# Fitting an antibody to the acetolactate synthase small subunit

A methionine on one of the target's helices stands out at this site, with aromatic side chains from the starting antibody Fv gathered around it. The target is the acetolactate synthase small subunit from a Planctomycetota bacterium.

Target sequence: MAKIVPVVKVQDFIGQDVVARDLMLISVTCPPEKRPEMMALIEMFNGKVVDIAQKIVMVEIAGPESKIEAFIDACRPYGIKSMVRTGTVAMARQTRTKTEE

Starting Fv: VH: EVQLQESGPSLVKPSQTLSLTCSVTGDSITGRFWSWIRKFPGNKLEYMGYIFSDRYTYYHPSLKSRISITRDTSKNQYYLQLNSVTTEDTATYYCARRPGVYWGQGTSVTVSS VL: DIVLTQSPATLSVTPGDSVSLSCRASQSVGDSIHWYQQKSHESPRLLIKYASELNSGIPSRFSGSGSGTDFTLSINSVETEDFGMYFCQQASPFSSTFGGGTKLEIK

Structure prediction before any mutation:
Amino acid sequence: MAKIVPVVKVQDFIGQDVVARDLMLISVTCPPEKRPEMMALIEMFNGKVVDIAQKIVMVEIAGPESKIEAFIDACRPYGIKSMVRTGTVAMARQTRTKTEE
Amino acid sequence: EVQLQESGPSLVKPSQTLSLTCSVTGDSITGRFWSWIRKFPGNKLEYMGYIFSDRYTYYHPSLKSRISITRDTSKNQYYLQLNSVTTEDTATYYCARRPGVYWGQGTSVTVSS
Amino acid sequence: DIVLTQSPATLSVTPGDSVSLSCRASQSVGDSIHWYQQKSHESPRLLIKYASELNSGIPSRFSGSGSGTDFTLSINSVETEDFGMYFCQQASPFSSTFGGGTKLEIK
């Protein structure tokens, strides 16, 4: 029997300096002749190939929202078949403010 | 709000190296395509190239032998270096983030003796 | 390399006219065409992305259409602030070029 543990504490990060990450799976049209450049693009974003079919590549990308959105935009010319995202997890930064960076 | 600002000399002599800086605020420069684009007299635009990371750059083939685009993530800046300039390199130079929603205001560079 | 040919080079109109600007690619680019407006002494302004998607904050009198090699930017009822240069761009992660531009000027 699965037991759901209630959330004990919720922290609102609006207006705070945080580290935030999301995980996406995305399927992109990629015929064999386009595979070399698609593999280069995936490597540029530190992504993983998680499935390959004759004209489709499925990619796992993790990172902040800006990285996820940039990868989606970069895949647009190839044709996006589907995508799913987990949603953002976030944690407040421990040692720095914006002015110190 | 993302802002980009070009800086550098407005006059460069032929055969010298043109060096420009793009300062970025409101966004981290990591994980995005950061472009240099120029507009010639006569209103023609040329896409010069981008930097994505220290390992991944793109340069227009006509410029590949003399262009370099680099960055300093600690300063949140990226740079254009164009070697061996001629009067044909006289243009307004822009930095921009792909996709081209955010542009700097542009900096006019004249190449003459 | 992909060549984008814009026509006409100059288009003279009266405010209130509706106009169409052409961009033709030398090979298929799918829908990877973006349209920019540039007024004198200003930076380019993105109007349309991916052939037909209106960029946020752009008036609805602007629209884009086409796919493959033939693309059109339409301005319904030109306003005085619309005069200036218009450029199309093809862009992918490993290639980008601009068209030669169309000047929209008051008649």

Nothing here is measured in a lab: structures and outcomes alike are computed predictions. Numbering is sequential along each chain, not by an antibody scheme. Each candidate is built on the best design so far, called the reference, and mutations carry forward only where stated.

## 1. Light-chain G30N/S32A/E53R/S92F

Light-chain G30 has no steady contact, S32 grazes target P77 and S92 rests against it. Light-chain E53 forms a salt bridge with target R76. Against the starting design, this candidate likely wins on binding and becomes the reference.

Light-chain N30 hydrogen-bonds to the target backbone at P77 and Y78, while light-chain F92 covers both residues and A32 meets the proline. These gains may outweigh placing light-chain R53 near the like-charged target R76, though no mutation is isolated.

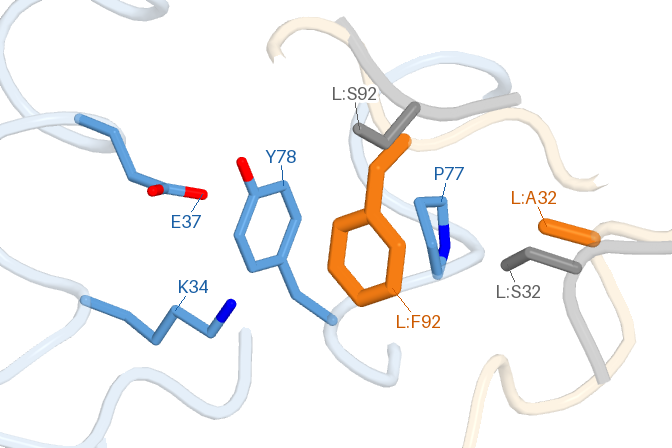
Light-chain S92F/S32A beside target K34, E37, P77 and Y78, with old side chains gray, new ones orange and target residues blue. Dashes in these pictures mark polar contacts in a single prediction; the text counts only contacts that most of the models share.

## 2. Heavy-chain F33I, light-chain Y50V

Heavy-chain F33 lies against target M44 and F45. Light-chain Y50 hydrogen-bonds to target D73 and leans on R76. The predicted verdict is destabilizing for binding.

The replacements keep target M44 and R76 but lose F45 and D73. Short, branched side chains probably lack the rings' reach, and valine has no hydroxyl to offer.

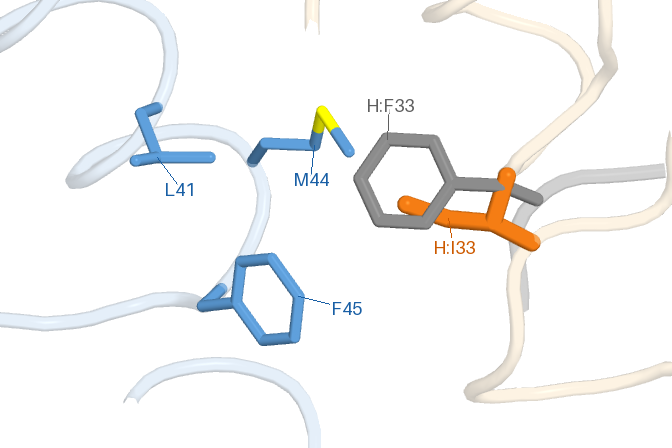
Heavy-chain F33I with target L41, M44 and F45.

## 3. Heavy-chain Y50F/F52L, light-chain A32I/P93Y

Heavy-chain Y50 grazes target M44, and heavy-chain F52 contacts target M44 and F45. Light-chain A32 meets target P77, and light-chain P93 meets target L41 and Y78. The change seems to hurt predicted binding badly.

No reliable complex emerges, so contacts cannot explain it. Crowding at the two small light-chain positions is one possibility.

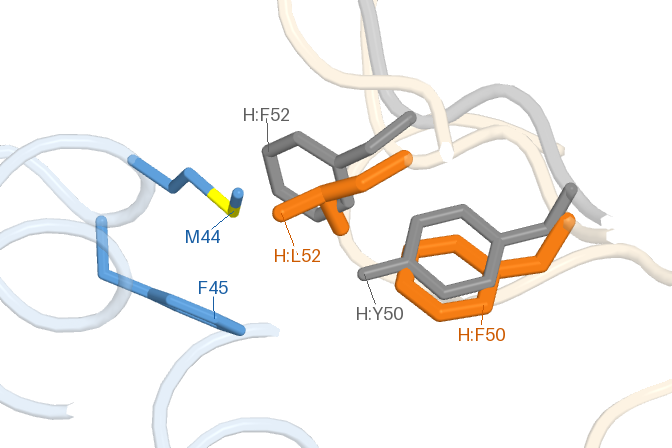
Heavy-chain F52L/Y50F with target M44 and F45.

## 4. Heavy-chain Y56F, light-chain N30E/Y50F/R53Y

Heavy-chain Y56 hydrogen-bonds to target E43, light-chain N30 to the target backbone, and light-chain Y50 to target D73. Light-chain R53 sits near target R76. With these mutations, predicted binding is much weaker than the reference's.

The antibody cannot be placed confidently. Removing several hydrogen-bond donors together may be responsible.

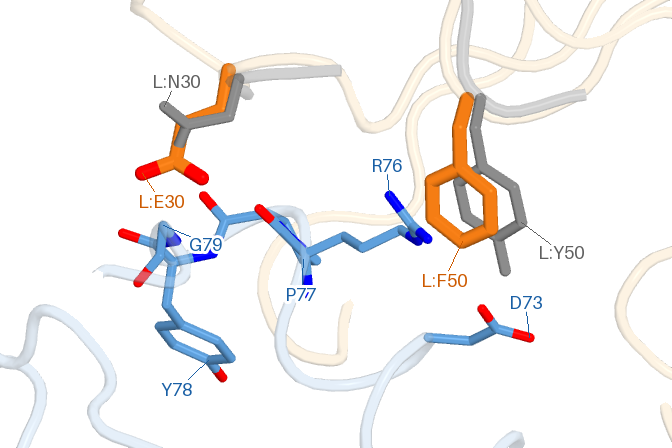
Light-chain N30E/Y50F overlaid on the reference pose, with target D73, R76, P77, Y78 and G79.

## 5. Light-chain I33L/A91L

Light-chain I33 has no steady target contact, and A91 only brushes target P77. Against the reference, this pair likely wins on binding, and both mutations carry forward.

The contacts are essentially unchanged and do not explain the gain. Better packing within the antibody is a guess.

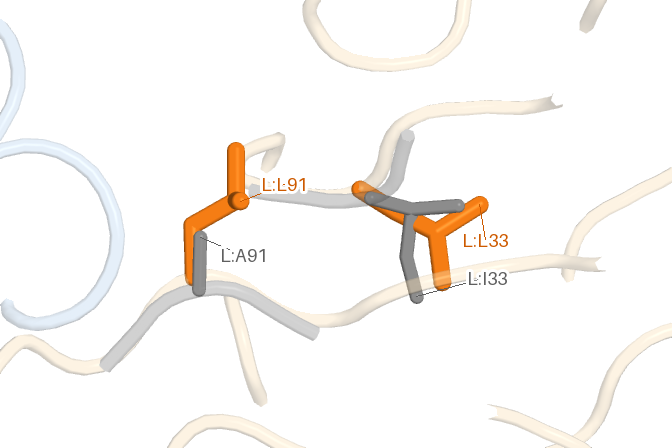
Light-chain A91L/I33L, with no target residue close enough to draw.

## 6. Heavy-chain I29L/T30D/G31N/S53D

Of these residues, only heavy-chain G31 reaches the target, grazing its A70. The computed verdict is stabilizing for binding, making this the reference.

Heavy-chain N31 hydrogen-bonds to target S66 and rests against K67, while the other replacements touch little or nothing. Elsewhere, heavy-chain R98 gains a hydrogen bond to the backbone of target D73, and heavy-chain Y56 loses its bond to target E43. Both the new polar contact and a resettled interface could contribute.

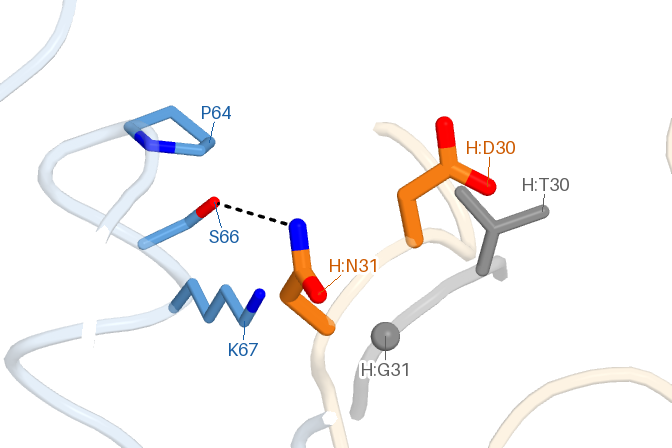
Heavy-chain G31N/T30D with target P64, S66 and K67.

## 7. Heavy-chain F52M, light-chain D31T/Y50I/L91W

Heavy-chain F52 covers target M44 and F45. Light-chain D31 pairs with target R76, light-chain Y50 bonds to target D73, and light-chain L91 brushes target P77. This candidate likely loses heavily to the reference on binding.

Methionine keeps the hydrophobic contacts, but the salt bridge and tyrosine hydrogen bond disappear. Light-chain W91 now presses on target D73, whose backbone bond to heavy-chain R98 is lost. Disrupted polar pairing seems the likelier cause.

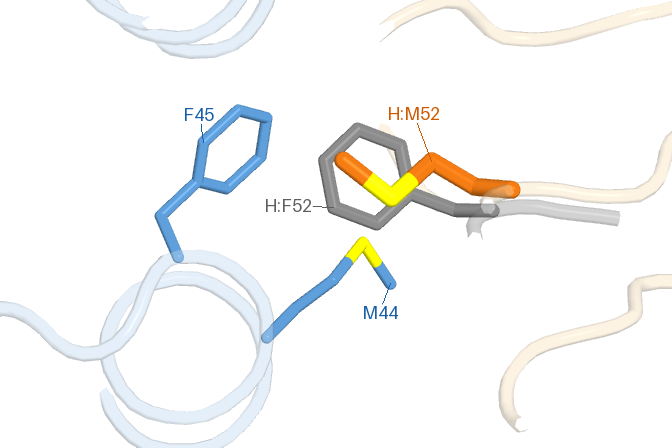
Heavy-chain F52M with target M44 and F45.

## 8. Heavy-chain F52Y/R98Y, light-chain N30V/F92L

Heavy-chain F52 contacts target M44 and F45, and heavy-chain R98 salt-bridges target D73. Light-chain N30 and F92 hold target P77 and Y78. With these replaced, expected binding is far weaker than the reference's.

Both tyrosines and the valine only skim the target, and leucine retains just target P77. Lost charge pairing, backbone bonds and packing probably add up.

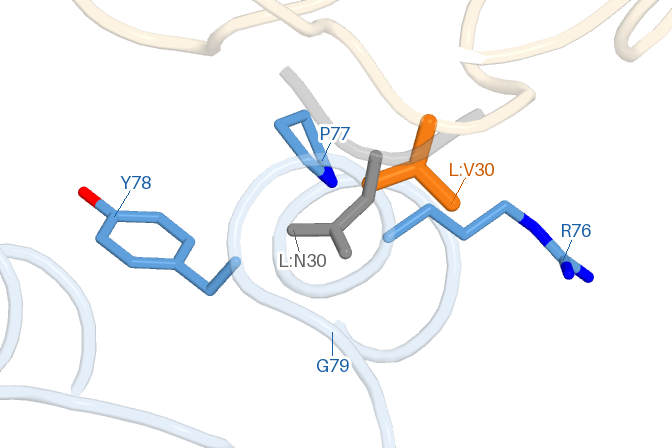
Light-chain N30V with target R76, P77, Y78 and G79.

## 9. Heavy-chain P99R, light-chain D31E/Y50E/L91F

Heavy-chain P99 sits against target A70 and D73. Light-chain D31 and Y50 engage target R76 and D73, while light-chain L91 grazes target P77. Against the reference, the candidate likely loses on binding by a wide margin.

Its placement is uncertain. Glutamate at light-chain 50 could repel target D73, and arginine may not fit the proline's space.

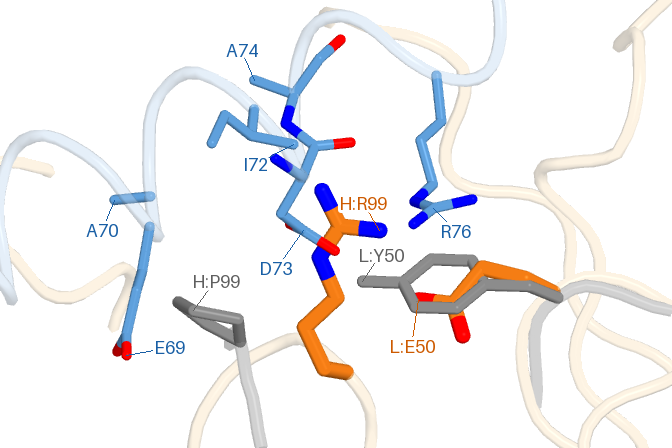
Heavy-chain P99R and light-chain Y50E overlaid on the reference pose, with target residues including A70, D73 and R76.

## 10. Heavy-chain R32H/D53Y/P99R, light-chain F94M

Heavy-chain R32 touches target S66, heavy-chain D53 grazes target M44, and heavy-chain P99 meets target A70 and D73. Light-chain F94 spans target E37, A40, L41 and M44. The predicted verdict is strongly destabilizing for binding.

Methionine preserves that span, but the mutated heavy-chain positions largely disengage, and heavy-chain R98 loses its backbone bond to target D73. That suggests the trouble lies in the heavy chain.

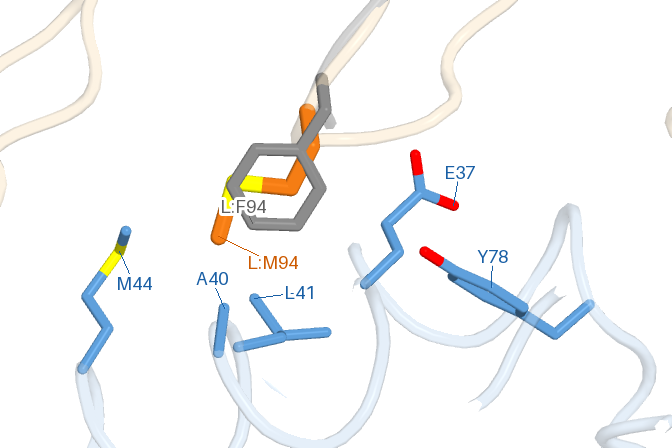
Light-chain F94M with target E37, A40, L41, M44 and Y78.

## 11. Heavy-chain F52P, light-chain R53T/L91N/F94M

Heavy-chain F52 and light-chain F94 both contact target M44. Light-chain R53 and L91 lie near target R76 and P77, respectively. The change seems to hurt modelled binding.

Methionine again keeps its contacts. Proline loses target F45 and hardly reaches M44, while heavy-chain F33 slips off target M44 and A74. Thinner hydrophobic coverage is a plausible cause.

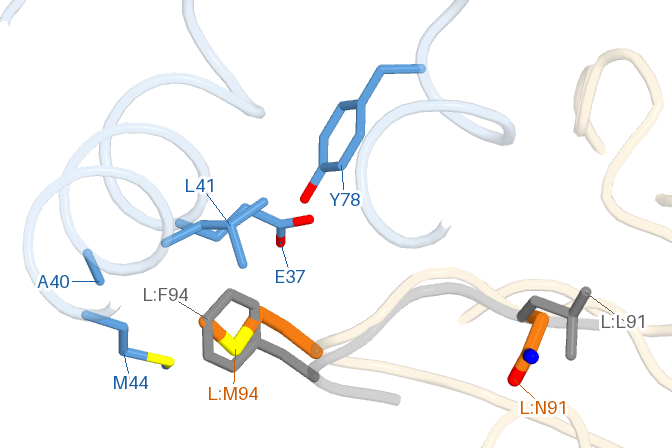
Light-chain F94M/L91N with target E37, A40, L41, M44 and Y78.

## 12. Heavy-chain R98Y, light-chain D31E

The original residues form salt bridges with target D73 and R76, respectively. With both mutations in place, predicted binding is much weaker than the reference's.

There is no dependable pose to inspect. Tyrosine cannot replace arginine's charge, and glutamate's extra length may misplace its carboxylate, but the two effects cannot be separated.

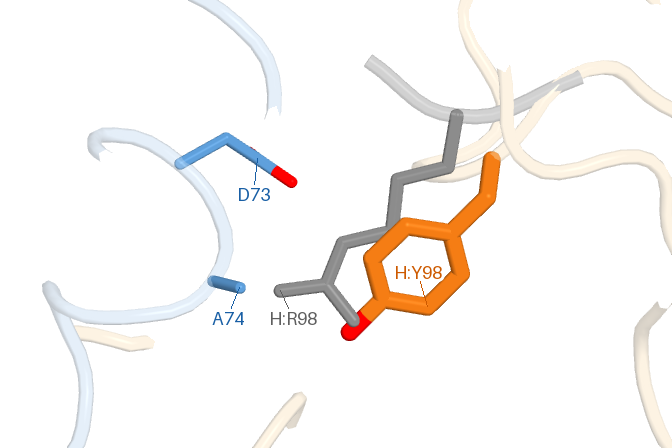
Heavy-chain R98Y overlaid on the reference pose, with target D73 and A74.

## 13. Heavy-chain R32Y/F33L, light-chain P93V/F94R

Heavy-chain R32 touches target S66. Heavy-chain F33 and light-chain P93 and F94 together cover the patch around target L41, M44 and A74. This candidate likely loses badly to the reference on binding.

The complex is not confidently modelled. Putting arginine against a largely hydrophobic surface is one suspect, since burying charge is costly.

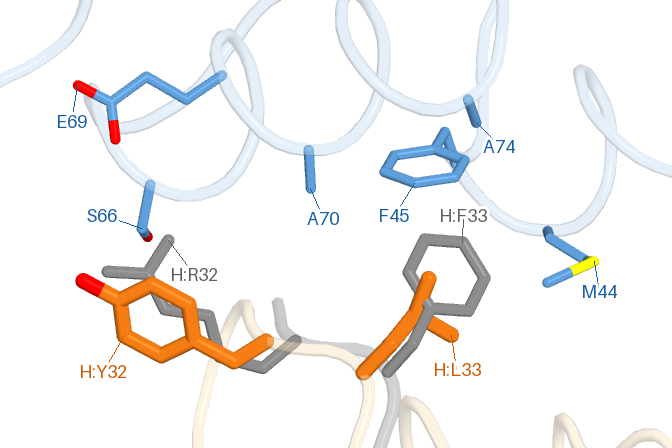
Heavy-chain F33L/R32Y overlaid on the reference pose, with target residues including M44, F45, S66 and A74.

## 14. Heavy-chain Y56P, light-chain D31R/F92M/F94R

Heavy-chain Y56 and light-chain F94 contact target M44, light-chain D31 pairs with target R76, and light-chain F92 covers target K34, P77 and Y78. The computed verdict is severely destabilizing for binding.

Without a trustworthy pose, I can only infer that reversing the charge opposite target R76 and removing aromatic rings may both contribute.

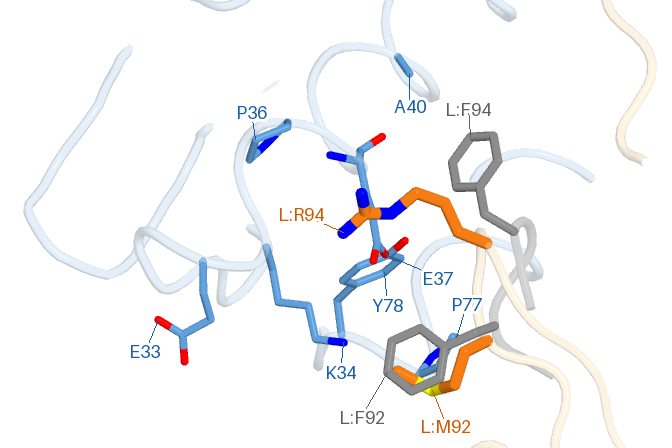
Light-chain F94R/F92M overlaid on the reference pose, with target residues including K34, E37, A40, P77 and Y78.

## 15. Heavy-chain F33Y, light-chain R53H/L91N/F92S

Heavy-chain F33 contacts target M44, F45 and A74, and light-chain F92 contacts target K34, P77 and Y78. Light-chain R53 and L91 lie near target R76 and P77. The change seems to hurt predicted binding greatly.

Tyrosine keeps only target M44, serine and asparagine merely skim target P77, and histidine makes no steady contact. Reduced packing on both patches probably matters.

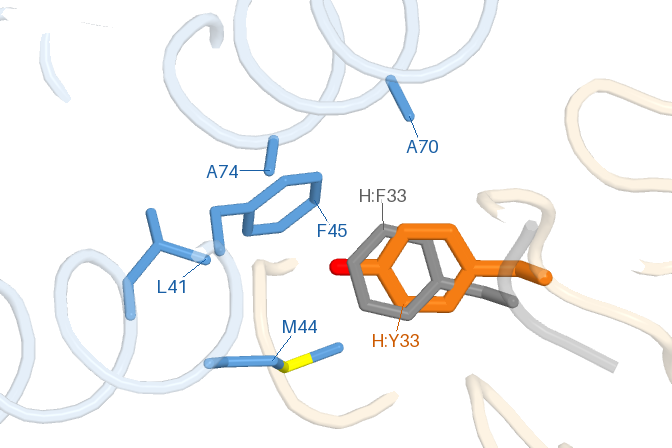
Heavy-chain F33Y with target L41, M44, F45, A70 and A74.

## 16. Heavy-chain Y56I, light-chain R53D

Heavy-chain Y56 rests on target M44, and light-chain R53 sits near the like-charged target R76. With these mutations, expected binding is weaker than the reference's.

Isoleucine keeps target M44, but aspartate forms no salt bridge. Heavy-chain N31 and R98 lose hydrogen bonds to target S66 and D73, suggesting a shift across the interface.

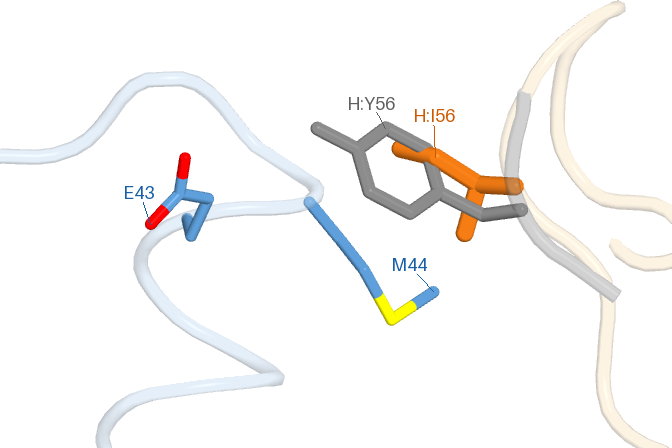
Heavy-chain Y56I with target E43 and M44.

## What this target wants from a binder

Candidate 6 is the best design overall, with predicted binding far better than the start's and a confidently modelled interface. It carries heavy-chain I29L/T30D/G31N/S53D and light-chain G30N/S32A/I33L/E53R/A91L/S92F.

Final Fv: VH: EVQLQESGPSLVKPSQTLSLTCSVTGDSLDNRFWSWIRKFPGNKLEYMGYIFDDRYTYYHPSLKSRISITRDTSKNQYYLQLNSVTTEDTATYYCARRPGVYWGQGTSVTVSS VL: DIVLTQSPATLSVTPGDSVSLSCRASQSVNDALHWYQQKSHESPRLLIKYASRLNSGIPSRFSGSGSGTDFTLSINSVETEDFGMYFCQQLFPFSSTFGGGTKLEIK

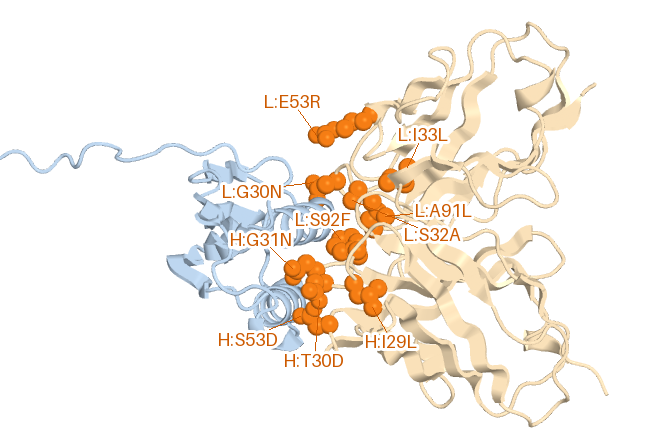
The final complex, with the target pale blue, the binder pale orange and side chains that differ from the start as orange spheres.

The predictions favor aromatic coverage around target M44, from phenylalanines at heavy-chain 33 and 52 and light-chain 94. Around target P77 and Y78, they favor a ring at light-chain 92, an amide at 30 to bond to the target backbone, and compact residues at 32 and 93.

They also favor specific polar partners: heavy-chain R98 and light-chain Y50 for target D73, light-chain D31 for target R76, and heavy-chain N31 for target S66.

They disfavor shrinking those rings, disturbing the salt bridges, or putting arginine at light-chain 94 or in place of heavy-chain P99. Every candidate combines mutations, so each single-position preference remains an inference.